Side-chain choices for a minibinder against the reductase CarAd

The site on ferredoxin--NAD(P)(+) reductase CarAd from Methylibium poses a mixed chemical problem. Its strands present backbone groups that need hydrogen-bond partners, while its aromatic and aliphatic side chains sit among charged ones that are costly to bury. Every structure and binding effect here is computed, and none is measured.

Target sequence, possibly one domain of the protein: MSNLPNVEGEWHFQVRRVHGGNGSNTLFDQLHIGDQITLDGPFGMAYLREDSARDVVCIAGGSGLAPMVSIARAMANAGQLASRRLHFFYGARTQHDVCGEALLESLPGFGDRIRYYPAISSTQEQDSHSWNGRVGFIHEYVEEVLGADLHGHDYYMAGPPPMIQAVLDTLQTRHKVDKSQIYFDRFF

Starting 68-residue binder: RPRPLRIRATFEVVRRDPDDPDVVYAVVPRELLPDFPPDGIGSLDVRLNGSERVILTPVPPEEARRPR

Predicted structure:
């Protein structure tokens, strides 16, 4: 068991930069001892709500895989897979970009309580003609799999902004899923 | 009973890791995070100055305030 020693009056933290494909100079590189910084989170409110009984949907693309796998691990660690199913969607452009299944396979309940739904969106014929899975955008796949049960799920999302927006339009605008059931990163 | 953990506060940078350019250490007065659980949390994915994503991990005081 780890305990966090508490020096009187202060909490102490490591702050680690996340490399998310940024190619510009960053605020992190310019930090100096004595600087005051604002830390605000959790990011996008995308952490598992353990007090909900709804089945869980994770929707990931690109660098959003890691935060969404963290939701899946949290469900396993909290023992929630006994009562809540996880539907894990991964949207990629081509078959070469599909990833994440191996990380989920290590979790208890994979194949039963945890289901993985990859889709590719490319219409190019090169690598994708060998793909036997779903072709299309991930928001369409979510709608197809869940159908009339959309309202019965909590939604967690991380990925490219166009993917996030398409899923939000589908869930909130088309199907009127309550926004209190939808958690995502507010910035990318 | 359970409240979602939420952090929004001003921290002070107290150390930059000499061996890892992606790591700094920061502190915050306890009164600015009164609901922070001292046990049972791991890393948190948070935003730095409204912009960059960072991972915030509680550490012992001696790690944050090492003189080297």
């Amino acid at each position: 068991m780890s305990n966090l020693p508490n020096v009187e009056g202060e909490w102490h933290f490591q702050v680690r930069r996340v490399h998310g494909g940024n190619g510009s100079n960053t605020l992190f590189d310019q930090l100096h001892i004595g600087d005051q910084i604002t830390l605000d989170g959790p990011f996008g409110m995308a952490y598992l709500r353990e007090d909900s009984a709804r089945d869980v949907v994770c929707i990931a693309g690109g660098s959003g895989l890691a935060p969404m796998v963290s939701i899946a691990r949290a469900m396993a660690n909290a023992g929630q897979l006994a009562s809540r199913r996880l539907h894990f969607f991964y949207g990629a452009r081509t078959q070469h970009d599909v990833c994440g299944e191996a990380l989920l396979e290590s979790l208890p309940g994979f194949g039963d309580r945890i289901r993985y739904y990859p889709a590719i969106s490319s219409t190019q014929e090169q690598d994708s003609h060998s793909w036997n899975g779903r072709v299309g955008f991930i928001h369409e796949y979510v709608e197809e799999v869940l159908g009339a049960d959309l309202h019965g799920h909590d939604y967690y999302m991380a990925g490219p902004p166009p993917m996030i927006q398409a899923v939000l339009d589908t869930l909130q605008t088309r199907h009127k899923v309550d926004k209190s059931q939808i958690y995502f990163d507010r910035f990318f | 009973r359970p409240r979602p953990l939420r952090i929004r506060a001003t921290f002070e940078v107290v150390r930059r890791d000499p061996d890892d350019p992606d790591v700094v250490y920061a502190v915050v007065p306890r009164e600015l995070l009164p609901d922070f659980p001292p046990d049972g949390i791991g890393s948190l994915d948070v935003r730095l100055n409204g912009s960059e994503r960072v991972i915030l991990t509680p550490v012992p005081p001696e790690e944050a305030r090492r003189p080297r």

Each variant is built on the incumbent, meaning the best design so far, and compared with it. Mutations are always in the binder.

1. Phe11Tyr changes a first-strand residue that lies against target Phe13 and Leu39 and pairs its backbone with Ile37. Against the incumbent, predicted binding comes out about equivalent. Tyrosine keeps these contacts, suggesting that the ring does the work and the hydroxyl adds little. The starting design stays.

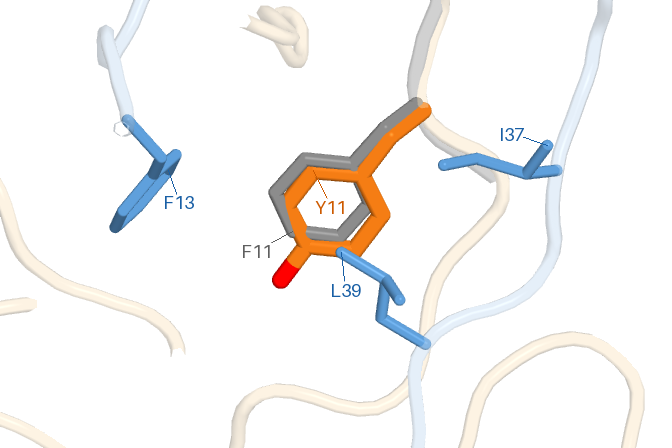
Phe11Tyr beside target Phe13, Ile37 and Leu39, with the old side chain gray, the new one orange and target residues blue. These views use one predicted model apiece and draw its polar contacts as dashes; the discussion ignores those that don't recur across predictions.

2. Arg30His alters a loop residue that rests on target Gly9, Glu10 and Trp11, with a backbone hydrogen bond to Gly9. The variant's modelled affinity seems much the same as the incumbent's. Histidine preserves those contacts and adds a bond to the target Glu10 backbone, apparently of little net value. It is not kept.

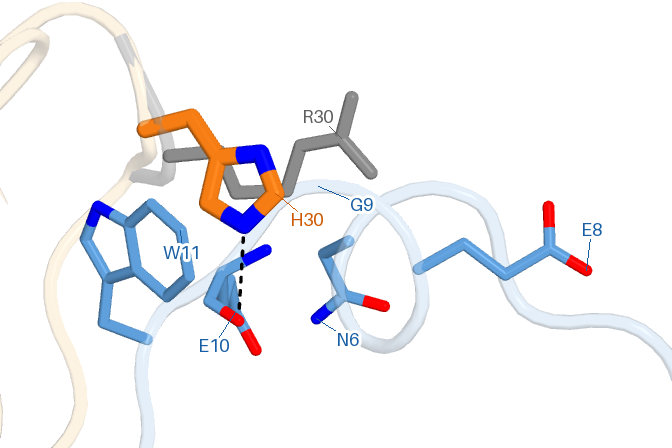
Arg30His with target Gly9, Glu10 and Trp11.

3. Glu63Thr replaces a helix residue that only grazes target Gln14. In this binder, it is predicted to be a neutral change. Threonine finds no lasting partner, and there was probably little to lose. Glu63 stays.

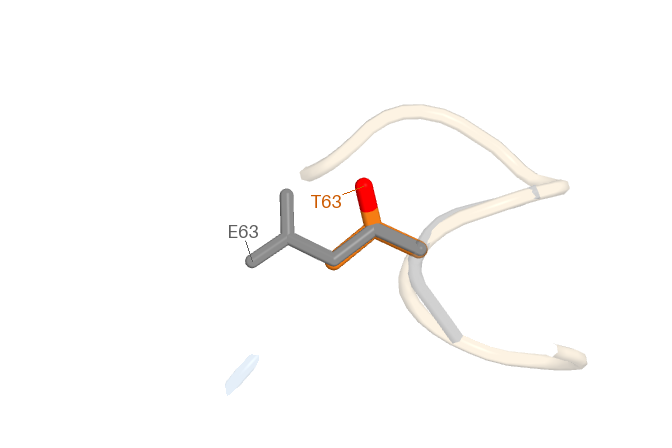
Glu63Thr, with no target residue near enough to show.

4. Asn49Asp puts a charge on a loop residue that hydrogen-bonds to the backbone of target Thr38. Predicted binding comes out better, and this becomes the incumbent. The Thr38 bonds persist, so local contacts do not explain the gain. Elsewhere, binder Val46, Arg53 and Leu56 pick up target Pro42, Val18 and Val15 respectively, while some packing on target Phe43 goes.

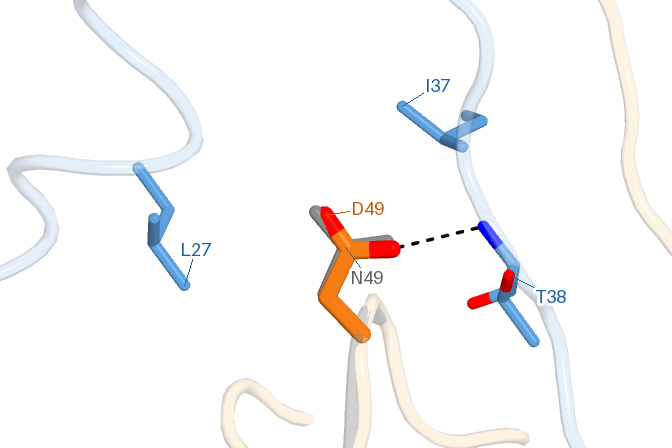
Asn49Asp with target Leu27, Ile37 and Thr38.

5. Asp39Ala removes a loop carboxylate that has no stable contact with the target. Computed affinity appears lower than the incumbent's, and the variant is dropped. Alanine has no partner either, but binder Ile41 loses its hydrogen bond to target Ser70, among other shifts. An indirect effect on loop shape is possible.

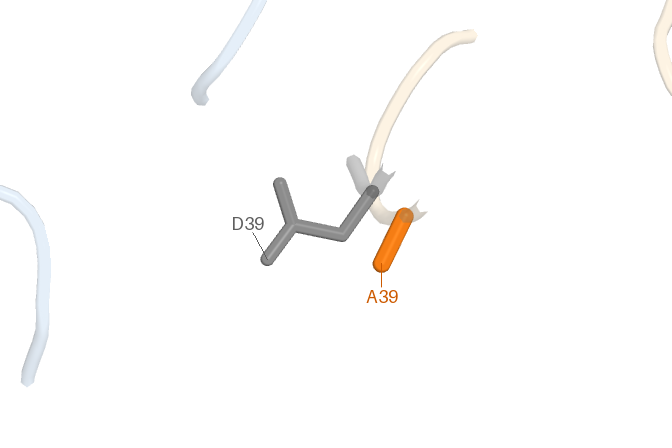
Asp39Ala, with no target residue within drawing range.

6. Arg30Gln/Glu52Pro/Glu63Gln spans a loop, the fourth strand and the helix. Arg30 lies along target Gly9 to Trp11, and Glu63 now forms a salt bridge with target Arg73. Glu52 touches target Asn25 and Leu27 and bonds to the backbone of Thr26 through Phe28. Together the mutations are a predicted setback and are discarded. Gln30 keeps its neighbours, but Pro52 retains only Leu27 and Gln63 loses the bridge. The missing polar contacts or proline's restricted backbone could be responsible.

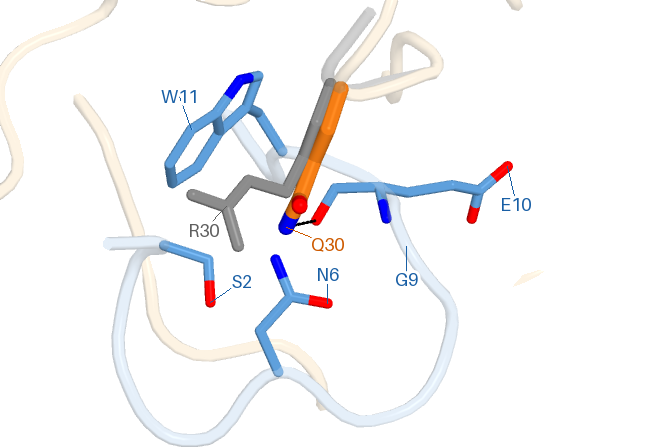
Arg30Gln with target Gly9, Glu10 and Trp11.

7. Arg6Leu/Arg8Ala/Pro60Leu replaces a loop arginine bridged to target Asp40, a strand arginine skimming target Leu39 and Asp40, and a loop proline against target Arg73. Modelled binding is worse, so the incumbent stands. The bridge and the proline's packing vanish, and binder residues 40 to 42 lose backbone bonds to the target. The cost may be spread over several sites.

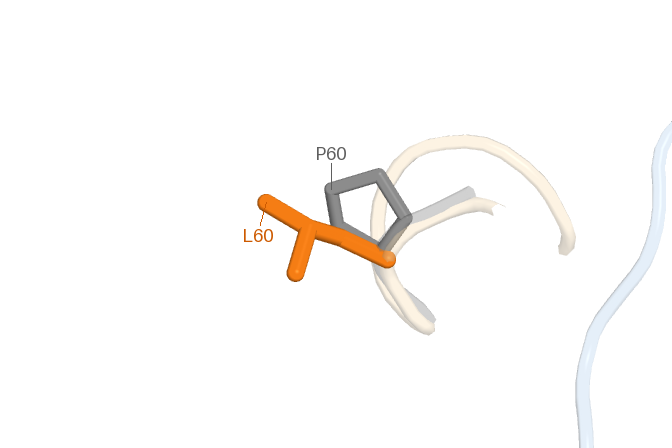
Pro60Leu, with no target residue close enough to appear.

8. Pro38Leu/Ile41Tyr/Glu52Lys changes two loop residues along with the glutamate bonded to target Thr26 through Phe28. Pro38 brushes target Trp11, while Ile41 sits on target Met45 and bonds through its backbone to Ser70. Predicted affinity looks far lower than the incumbent's, and the set is dropped. Tyr41 hardly reaches Met45, the Ser70 bond goes, and Lys52 trades its hydrogen bonds for contact with target Gly20. A disturbed loop is plausible, though no mutation is isolated.

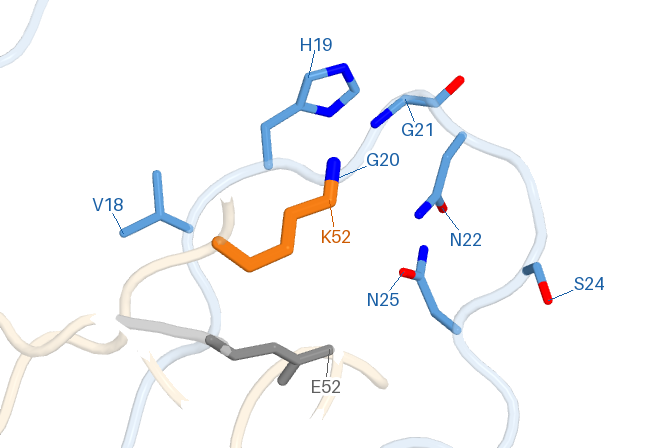
Glu52Lys near target Val18, His19, Gly20 and Asn25.

9. Leu32Arg/Asp39Ala/Leu44Ile alters two loop residues without steady target partners and a third-strand leucine lying on target Pro42 and Met45. The combination is a predicted improvement, and all three mutations carry forward. Ile44 keeps the same partners, Arg32 has none, and Ala39 grazes target Glu50. Isoleucine may suit the strand and arginine an exposed position, but neither is tested alone. Since Asp39Ala by itself fared worse, its companions probably offset or change its effect.

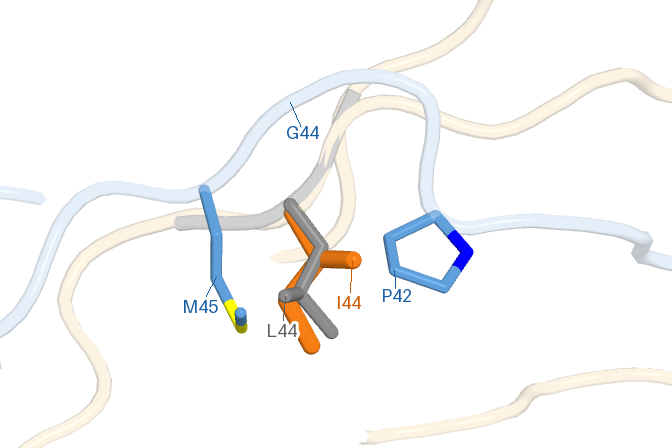
Leu44Ile with target Pro42, Gly44 and Met45.

10. Tyr25Met swaps a second-strand ring that leans on target Gln14. Predicted binding is roughly level with the incumbent, which stays. Methionine also reaches Gln14, so this contact seems not to need an aromatic group.

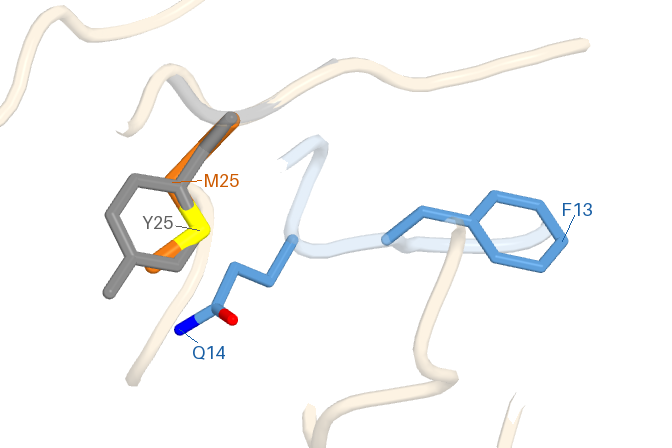
Tyr25Met beside target Phe13 and Gln14.

11. Ala26Arg lengthens a second-strand residue whose backbone pairs with target Phe13. The variant's computed affinity appears far lower, and alanine stays. Arginine loses that pairing and only skims target Trp11 to Phe13, while binder Val28 loses its packing on Trp11. A long, charged side chain probably cannot fit without prying the strands apart.

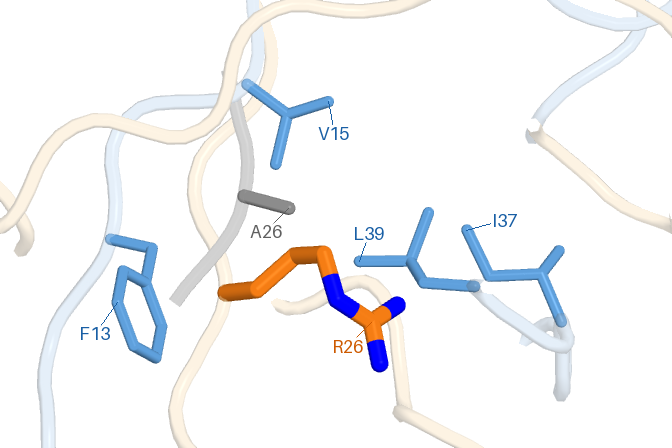
Ala26Arg among target Phe13, Val15, Ile37 and Leu39.

12. Leu48Asp changes a third-strand residue nestled against target Phe28, Ile37 and Leu39. In this binder it is an expected setback for binding and is not kept. Aspartate holds no steady target contact, likely because a carboxylate is costly to strip of water against a nonpolar patch.

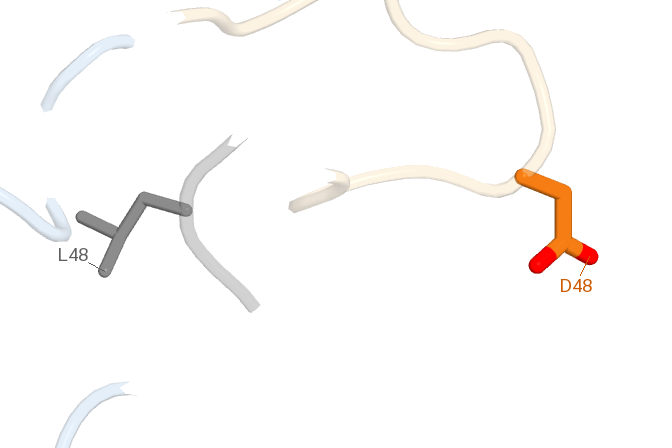
Leu48Asp, with no target residue close enough to draw.

13. Asp22Arg/Phe36Pro/Val59Ile changes three loop positions. Asp22 forms a salt bridge with target Arg17 and a hydrogen bond with His19. Phe36 covers target Trp11 and Phe13, and Val59 meets target His12 and Phe13. Predicted binding comes out worse, leaving the incumbent in place. Arg22 now puts positive charge beside Arg17, Pro36 keeps only Trp11, and Ile59 adds target Gln14. Repulsion is a reasonable suspect, particularly as binder Asp20 also loses its bridge to target Arg16, but the effects cannot be separated.

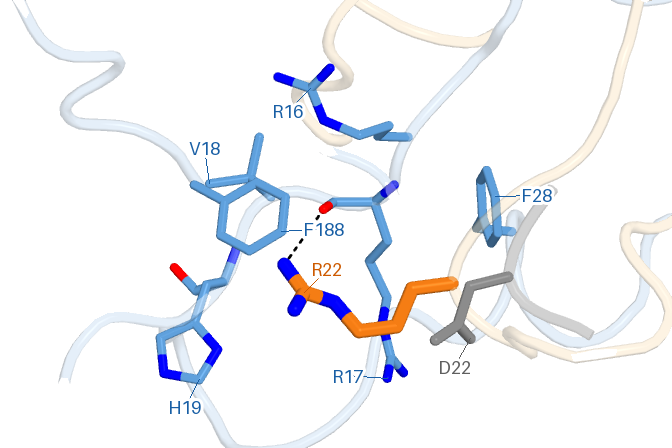
Asp22Arg with target Arg16, Arg17 and His19.

14. Leu5Ala/Phe36Tyr/Glu52Lys alters a loop leucine on target Met45, the ring on target Trp11 and Phe13, and the glutamate bonded to target Thr26 through Phe28. Modelled affinity seems about the same, and the incumbent remains. Ala5 and Tyr36 make only glancing contact, and Lys52 keeps just target Asn25. New packing, including binder Pro4 on target Met45, may compensate. Lysine at 52 is thus tolerated in this setting.

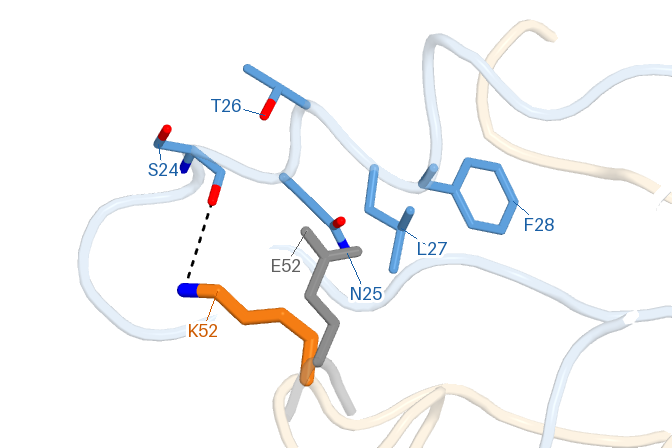
Glu52Lys beside target Ser24 through Phe28.

15. Arg6Phe/Ala39Ser/Glu52Gln changes the same backbone-binding glutamate and two loop residues: Arg6, now just brushing target Gly41 and Pro42, and Ala39, grazing target Glu50. The set is predicted to be neutral for binding and is not adopted. Phe6 and Ser39 remain peripheral, while Gln52 moves to target Arg17 and the Val18 backbone, perhaps replacing the contacts it gives up.

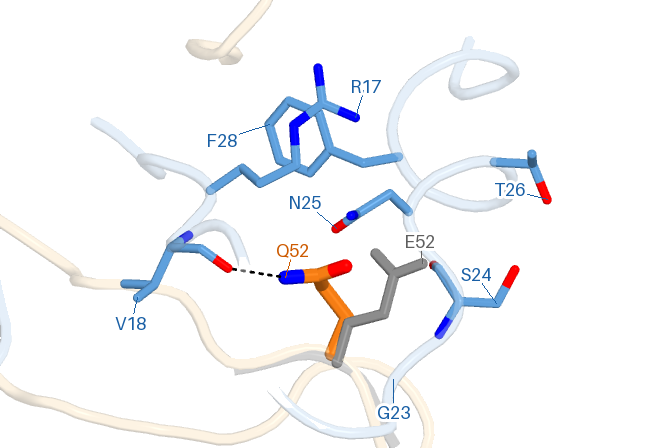
Glu52Gln with target Arg17, Val18, Asn25 and Phe28.

The best design overall is variant 9, carrying Leu32Arg/Asp39Ala/Leu44Ile/Asn49Asp. Its predicted binding is far better than that of the start, and its interface is modelled with confidence.

Final sequence: RPRPLRIRATFEVVRRDPDDPDVVYAVVPRERLPDFPPAGIGSIDVRLDGSERVILTPVPPEEARRPR

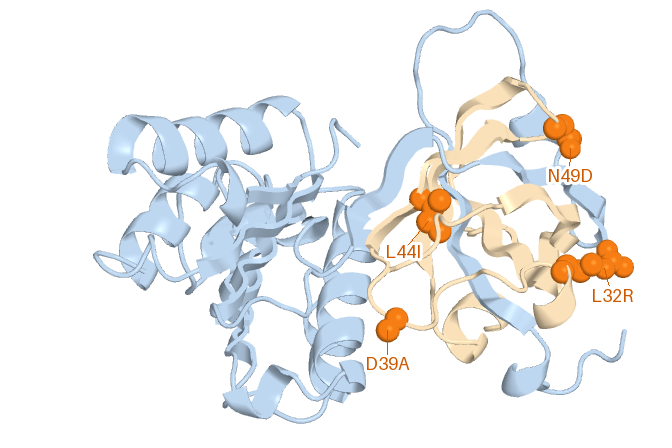
The final complex, with the target pale blue, the binder pale orange and side chains that differ from the start as orange spheres.

The predictions favor a binder whose strands pair with the target backbone along Trp11 to Val18 and Gly34 to Ala46. Nonpolar binder residues Phe11, Val24, Leu48, Val54 and Leu56 cover the patch formed by target Phe13, Val15, Phe28, Ile37 and Leu39. The clearest single-mutation lessons are to keep binder position 26 small, keep 48 hydrophobic and prefer aspartate to asparagine at 49.

The favored model also matches charges, with binder Asp20, Asp22 and Glu63 facing target Arg16, Arg17 and Arg73. Support for keeping Asp22, Ile41 and Pro60, and for adopting Arg32 and Ile44, comes only from combined mutations. Binder positions 11, 25 and 30 accept tyrosine, methionine and histidine respectively, and 52 can take other polar residues in some combinations. The predictions argue against charge in the nonpolar patch, bulk that disrupts backbone pairing and, more tentatively, a positive side chain facing target Arg17.